Designing a nanobody against pRO-2.5

The target is pRO-2.5, a synthetic protein: GSEYEIRKALEELKASTAELKRATASLRASTEELKKNPSEDALVENNRLIVEHNAIIVENNRIIAAVLELIVRAIK

The starting binder is a nanobody: QVQLQESGGGLVQAGGSLRLSCAASGNIGRYRETGWYRQAPGKEREFVASIDNHGVTFYADSVKGRFTISRDNAKNTVYLQMNSLKPEDTAVYYCAVNSFYSSSSGTRQTYWGQGTQVTVSS

Modelled complex:
Amino acid sequence: GSEYEIRKALEELKASTAELKRATASLRASTEELKKNPSEDALVENNRLIVEHNAIIVENNRIIAAVLELIVRAIK
Amino acid sequence: QVQLQESGGGLVQAGGSLRLSCAASGNIGRYRETGWYRQAPGKEREFVASIDNHGVTFYADSVKGRFTISRDNAKNTVYLQMNSLKPEDTAVYYCAVNSFYSSSSGTRQTYWGQGTQVTVSS
């Protein structure tokens, strides 16, 4: 039923949010390293993490939208 | 493609300690993060701990303060030091390596080890 689907979607959101937290921490650490010790390798790594972070944000937003749609359908 | 070999599992009494090792066949620095997951009989696999290339660590709430993840880049190995073990820590522990998220495929690849059994008796 819809309660099961909502519960499952919320667990997916929880997992995605945890991934976003880790990606944010990785990016912050990479940025601090780049500021302390500028190098081409540090810049490439930082750029890779920015791209990764953006992809995770997009996926997190997609899951949020899916959860909201399920909730709206359940209260109608 | 990285291959992972866990070791260090076994039987231990509650309150005891174990150190798990995960030896990787390839350079784990080319991946986003390495971590440990566990699965008890009849339960879903759950996150335990992770470490990235910058030494940033995360822990599940249930293991914070008792478990420590670390890595040795020279040995291409990740460790999980498990202290103050409880019967509820009993599970198969899996090492995992997560690739960077691929924008072209919209996915991330996870490479899993074979698992090592940890049994904590009361």
């Amino acid at each position: 039923g819809s309660e099961y689907e909502i519960r499952k979607a919320l667990e997916e959101l929880k997992a995605s949010t945890a991934e976003l937290k880790r990606a944010t921490a990785s990016l912050r650490a990479s940025t601090e390293e780049l500021k302390k010790n500028p190098s081409e390798d540090a810049l490439v790594e930082n750029n890779r993490l920015i791209v990764e972070h953006n992809a995770i944000i997009v996926e997190n937003n997609r899951i949020i939208a899916a959860v909201l749609e399920l909730i709206v359908r359940a209260i109608k | 493609q990285v291959q992972l070999q866990e070791s260090g599992g076994g039987l231990v009494q509650a309150g005891g300690s174990l150190r798990l090792s995960c030896a990787a066949s390839g350079n784990i620095g080319r991946y986003r993060e390495t971590g440990w997951y566990r699965q008890a009989p009849g339960k879903e696999r759950e996150f335990v701990a992770s470490i990235d290339n910058h030494g940033v660590t995360f822990y599940a709430d249930s293991v914070k303060g008792r478990f420590t993840i670390s890595r040795d880049n020279a040995k291409n190995t990740v460790y999980l030091q498990m202290n103050s073990l409880k019967p509820e820590d009993t599970a198969v522990y899996y090492c995992a390596v997560n690739s960077f998220y691929s924008s072209s495929s919209g996915t991330r690849q996870t490479y899993w080890g074979q698992g090592t059994q940890v049994t904590v008796s009361s």

The site is a helical surface of the target, where small residues such as Ala25 and Ser26 lie among charged ones such as Glu19, Arg22, Arg48 and Glu52. The binder meets it with its loops CDR1, CDR2 and CDR3. Residues are numbered sequentially along each chain, not by an antibody scheme.

All structures and binding changes here come from a computer model's assessment of predicted interfaces, not from measurement. Each trial mutates the baseline, meaning the best binder so far.

1. In CDR1, the binder's Arg32 rests against target Ala23 and forms a salt bridge with target Glu52, while the binder's Glu33 pairs with target Arg22. Does Arg32Leu with Glu33Ile do anything to predicted binding? Yes, it weakens it greatly, and the binder can no longer be placed with confidence. Hydrocarbon side chains probably leave the target's charges without partners, though the two mutations cannot be judged separately.

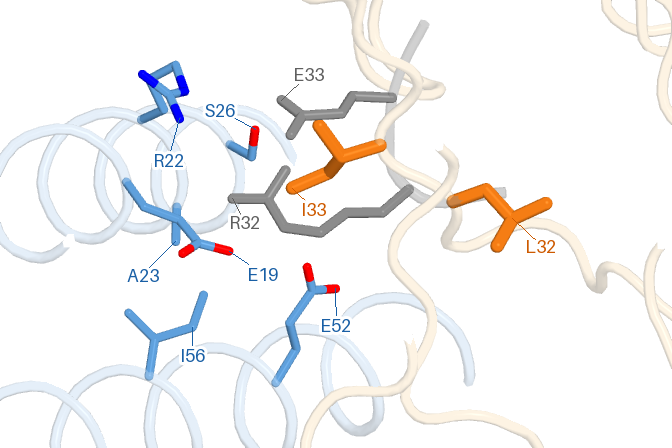
Arg32Leu and Glu33Ile near target Arg22, Ala23 and Glu52, with old side chains in gray, new ones in orange and target residues in blue. The close-ups each come from a single predicted structure, whose polar contacts are dashed; only those that persist from model to model count as bonds in the text.

2. The binder's Tyr101, in CDR3, lies against target Glu52 and Ala55 and makes a backbone hydrogen bond to that glutamate, the one Arg32 also pairs with. Would you expect Arg32His with Tyr101Val to help engagement? No, it should hinder it, and the modelled pose becomes uncertain. Histidine is shorter than arginine and mostly uncharged, and valine covers less surface than tyrosine, so either could be responsible.

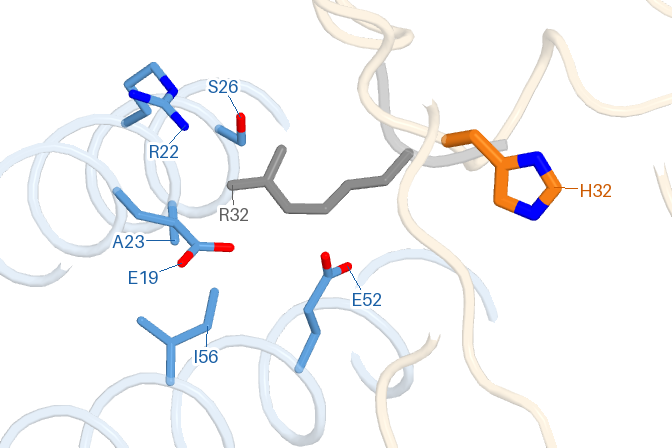
Arg32His near target Glu19, Ala23 and Glu52.

3. In CDR3, the binder's Phe100 leans on target Arg48 and Glu52, while Ser105 has no steady contact. What is your verdict on Phe100Tyr with Ser105Thr: a help, a hindrance or neither? A help, by prediction, and both enter the baseline. Tyr100 lies against target Arg48 and Glu45 and hydrogen-bonds to the latter, while Thr105 stays unengaged. The binder's Arg32 trades target Ala23 for Leu49, its His54 meets target Glu45, and its Glu33 loses the bridge to target Arg22. The new hydroxyl may contribute, but neither mutation is tested alone.

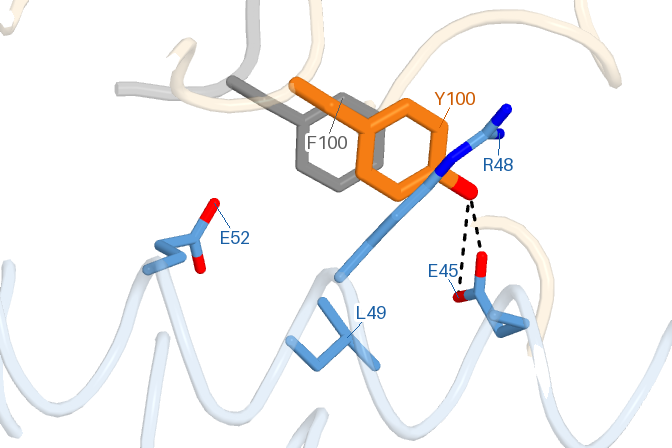
Phe100Tyr near target Glu45, Arg48 and Glu52.

4. The binder's Val56, in CDR2, sits against target Ala25. Does Val56Ile reduce the binder's hold? No, the predicted hold is about the same, and the baseline keeps valine. The longer isoleucine also reaches target Ala29, but the binder's His54 loses a hydrogen bond to target Glu33, so gain and loss may cancel.

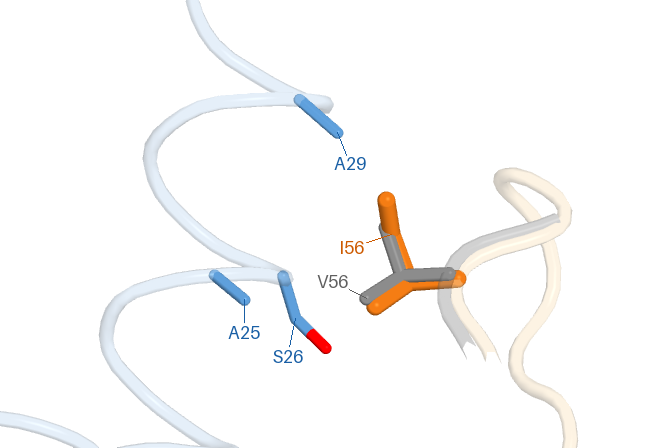
Val56Ile beside target Ala25, Ser26 and Ala29.

5. The binder's Tyr100 contacts target Glu45 and Arg48, and its Arg108, also in CDR3, now forms salt bridges with target Glu19 and Glu52. Does Tyr100Phe with Arg108Asn change binding at all? Yes, it is predicted to weaken it sharply, leaving no reliable pose. The pair removes both a hydroxyl and a positive charge that face target glutamates, and either loss could matter.

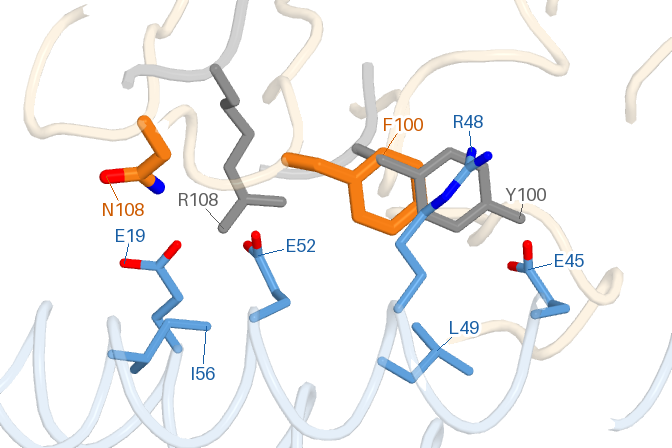
Tyr100Phe and Arg108Asn near target Glu19, Glu45, Arg48 and Glu52.

6. The binder's Tyr100 still rests on target Arg48 and hydrogen-bonds to target Glu45. Would you expect Tyr100Leu to help? Yes, it should, and leucine joins the baseline. Leu100 keeps only the contact with target Arg48. The binder's Arg32 gives up a hydrogen bond to target Ser26 but gains a salt bridge with target Glu19 and regains Ala23, while nearing the like-charged Arg22. The binder's His54 loses contacts with target Glu33 and Glu45. The tyrosine's hydrogen bond appears dispensable, and a smaller side chain may let the loops settle better.

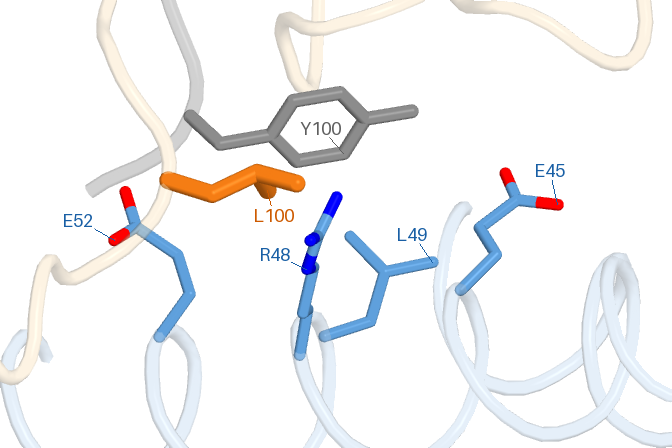
Tyr100Leu near target Glu45, Arg48 and Leu49.

7. The binder's Arg108 bridges target Glu19 and Glu52 and lies along target Ile56. Is Arg108Thr a help, a hindrance or neither? A large predicted hindrance, with no dependable placement of the binder. Short, neutral threonine probably cannot reach or balance the glutamates. This single mutation also suggests that losing the arginine could suffice to explain trial 5.

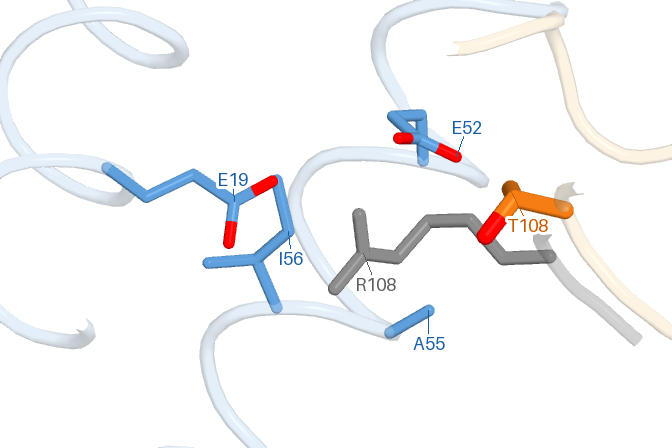
Arg108Thr, laid onto the earlier design's pose, near target Glu19, Glu52 and Ile56.

8. The binder's Gly29, in CDR1, has no steady contact, and its Val56 now only grazes target Ala25 and Ala29. Does Gly29Ser with Val56Ile loosen the hold? No, the predicted hold becomes firmer, and both are carried forward. Ser29 brushes target Arg48, and the binder's Ile56 settles against target Ala25. The binder's Ser99 gains hydrogen bonds to target Glu52, while its Asp52 stops packing against target Ser26. Serine may steady the loop and isoleucine may fill a gap. Val56Ile alone was neutral on an earlier baseline, so the credit here remains unassigned.

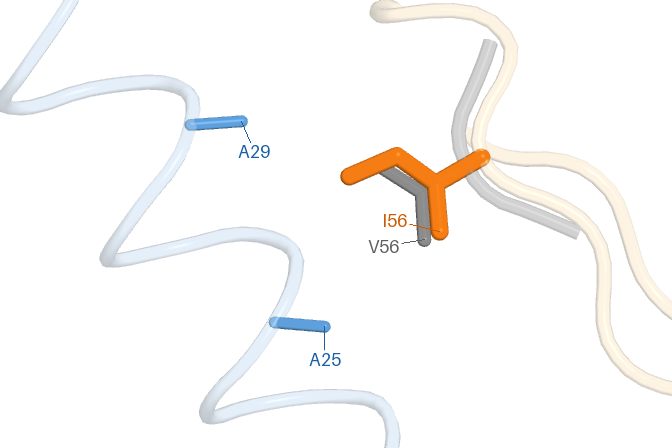
Val56Ile beside target Ala25 and Ala29.

9. The binder's Phe58, in CDR2, covers target Arg22 and Ala25. Does Phe58Ile do anything to binding? Yes, modelled binding is much weaker, and the pose is in doubt. A flat ring can lie along an arginine side chain and over a neighbouring alanine, a fit that branched isoleucine probably cannot reproduce.

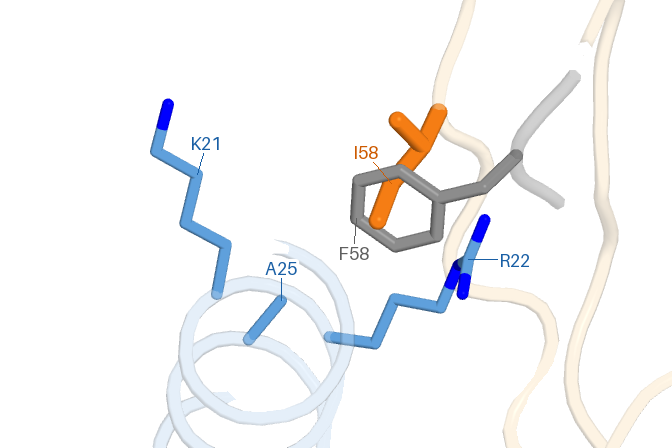
Phe58Ile near target Lys21, Arg22 and Ala25.

10. In this baseline, neither Leu100 nor Ser103 of the binder's CDR3 touches the target steadily. Would you expect Leu100Phe with Ser103Thr to help engagement? No, it should hinder it badly, and no convincing pose emerges. The contacts do not explain this. Extra bulk might reshape the loop, but the starting binder accommodated Phe100, and either mutation could be the cause.

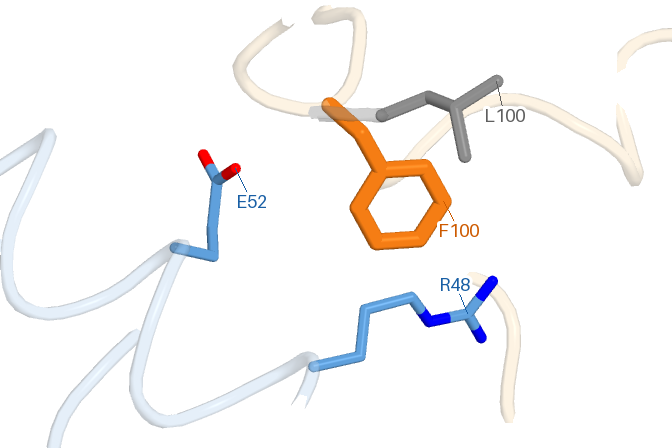
Leu100Phe near target Arg48 and Glu52.

11. The binder's Ser99, in CDR3, hydrogen-bonds to target Glu52 through both backbone and side chain. What is your verdict on Ser99Tyr? A hindrance, the model predicts. Tyr99 only skims target Glu19 and Glu52, and the binder's neighbouring Asn98 loses its hydrogen bond to target Glu19. Tyrosine keeps a hydroxyl, but its ring probably holds that group too far out and displaces the loop.

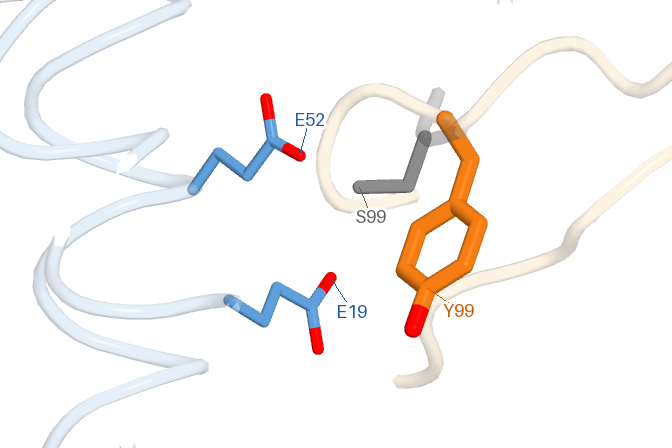
Ser99Tyr near target Glu19 and Glu52.

12. The binder's Arg108 now forms salt bridges with target Glu19, Glu52 and Glu59 and rests on target Ala55 and Ile56. Does Arg108Phe reduce the hold? Yes, the predicted hold is greatly reduced, with no trustworthy pose. A ring might suit the alanine and isoleucine, but it offers the glutamates no charge. As with asparagine and threonine, the missing positive charge is the likely problem.

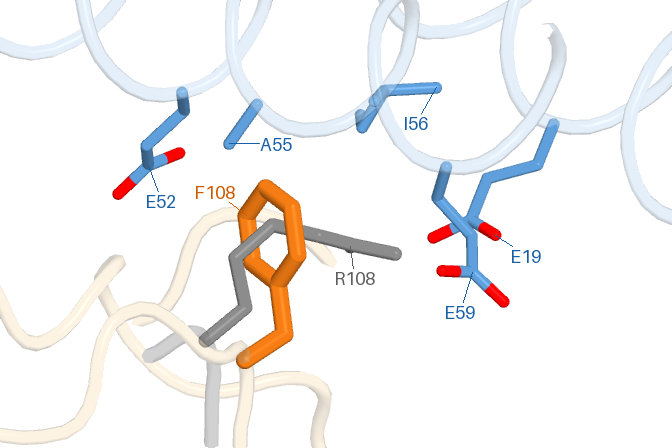
Arg108Phe near target Glu19, Glu52, Ala55, Ile56 and Glu59.

13. In CDR2, the binder's His54 nestles against target Ala29, Ser30 and Glu33 and hydrogen-bonds to target Glu45, while Phe58 covers target Arg22 and Ala25. Does His54Gln with Phe58Tyr affect binding at all? Yes, predicted binding falls steeply, and the binder's position becomes unclear. Glutamine can hydrogen-bond but lacks histidine's compact ring, and tyrosine adds a hydroxyl that may not fit. Which matters more is unresolved.

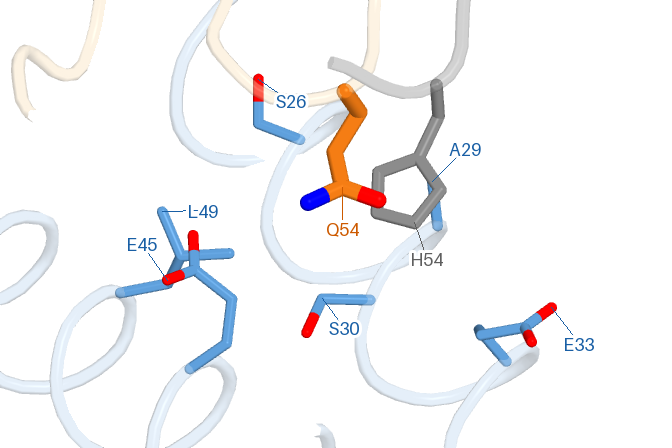
His54Gln near target Ala29, Ser30, Glu33 and Glu45.

14. The binder's Ser99 remains hydrogen-bonded to target Glu52. Would you expect Ser99Leu to help? No, it should hinder engagement severely, and the model finds no secure pose. Leucine removes the hydroxyl and puts hydrocarbon bulk beside a carboxylate. Together with the tyrosine result, this suggests that the position favors a small polar side chain.

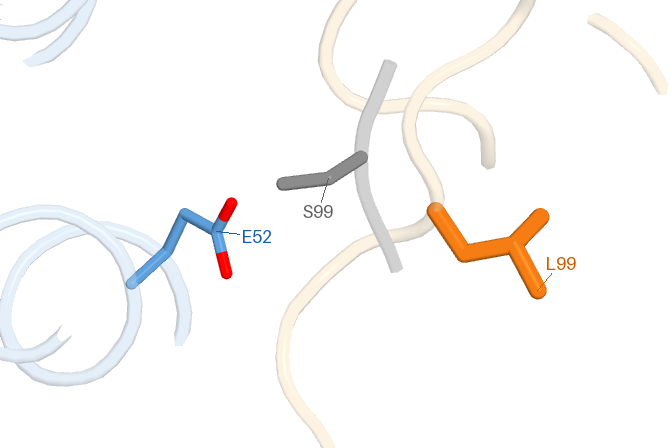
Ser99Leu beside target Glu52.

15. The binder's Arg32 bridges target Glu19 and Glu52 and touches target Ala23, Ser26 and Leu49, though it lies near the like-charged target Arg22. Is Arg32Tyr a help, a hindrance or neither? A major hindrance in the model, which cannot settle on a pose. Any relief from repulsion is apparently outweighed by losing the salt bridges and the flexible chain. The trials containing leucine or histidine here fit that reading.

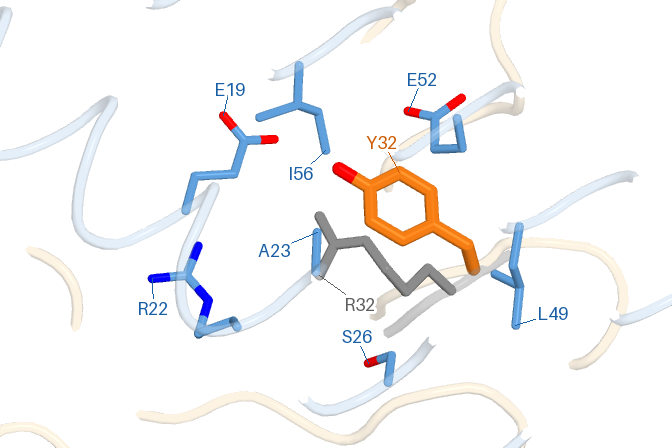
Arg32Tyr near target Glu19, Arg22, Leu49 and Glu52.

16. The binder's His54 lies by target Ala29, Ser30 and Glu33 and hydrogen-bonds to target Glu45, while Asn98 in CDR3 hydrogen-bonds to target Glu19. Does His54Phe with Asn98Ser loosen the hold? Yes, the predicted hold is far weaker, and the pose is unreliable. Phenylalanine's ring cannot donate that hydrogen bond, and serine may be too short to replace asparagine. Either or both could account for the drop.

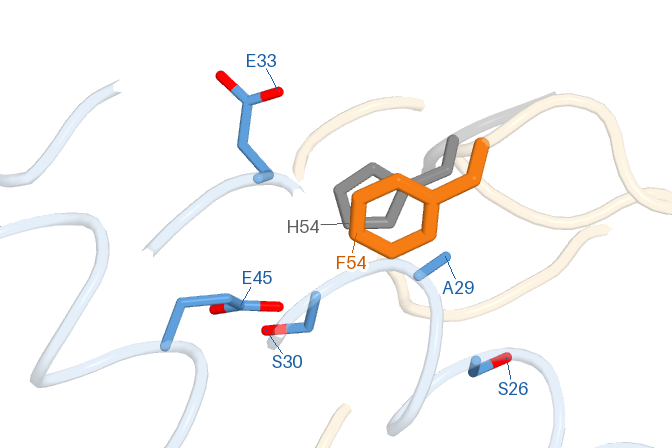
His54Phe near target Ala29, Ser30, Glu33 and Glu45.

17. The binder's Asn98 keeps its hydrogen bond to target Glu19. Does Asn98Arg do anything to binding? Yes, it greatly weakens computed binding and leaves the pose unresolved. Although arginine complements glutamate, the binder's Arg32 and Arg108 already pair with this one, and target Arg22 is nearby. Another long, positive side chain probably brings crowding and repulsion.

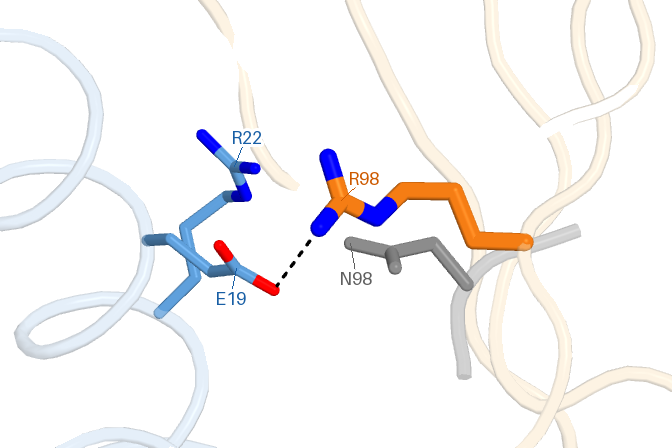
Asn98Arg near target Glu19 and Arg22.

The best design overall is the baseline set in trial 8, which carries Gly29Ser, Val56Ile, Phe100Leu and Ser105Thr. It has a confidently modelled interface and is predicted to bind far better than the starting nanobody.

Its sequence is: QVQLQESGGGLVQAGGSLRLSCAASGNISRYRETGWYRQAPGKEREFVASIDNHGITFYADSVKGRFTISRDNAKNTVYLQMNSLKPEDTAVYYCAVNSLYSSSTGTRQTYWGQGTQVTVSS

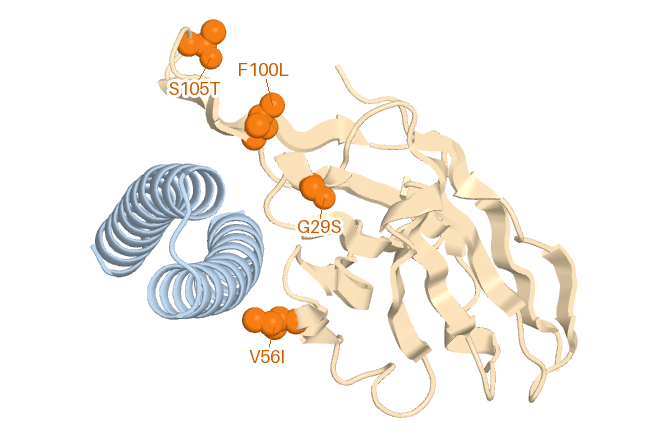
The whole final complex, with the target in pale blue, the binder in pale orange and the side chains that differ from the start as orange spheres.

Against this target, the predictions favor long, positive side chains at binder positions 32 and 108. Both arginines pair with target Glu19 and Glu52, and Arg108 extends to target Glu59. Beside them, compact hydrogen-bonding residues suit best: the binder's Asn98 for target Glu19 and its Ser99 for target Glu52.

Around target Arg22 and Ala25, the predictions favor the binder's flat Phe58, with isoleucine at position 56 alongside. In the final model, the binder's Glu33 again pairs with target Arg22, and its framework Phe47 rests against the same residue. The binder's Asp52 hydrogen-bonds to target Ser26, His54 offers a polar ring near target Glu33 and Glu45, and Tyr101 lies against target Val51, though none of these is tested alone. Leucine is preferred to tyrosine at binder position 100 despite ending with no steady contact.

The predictions argue against neutral replacements for either key arginine, bulky side chains at binder position 99, an extra arginine at 98 and isoleucine in place of the ring at 58.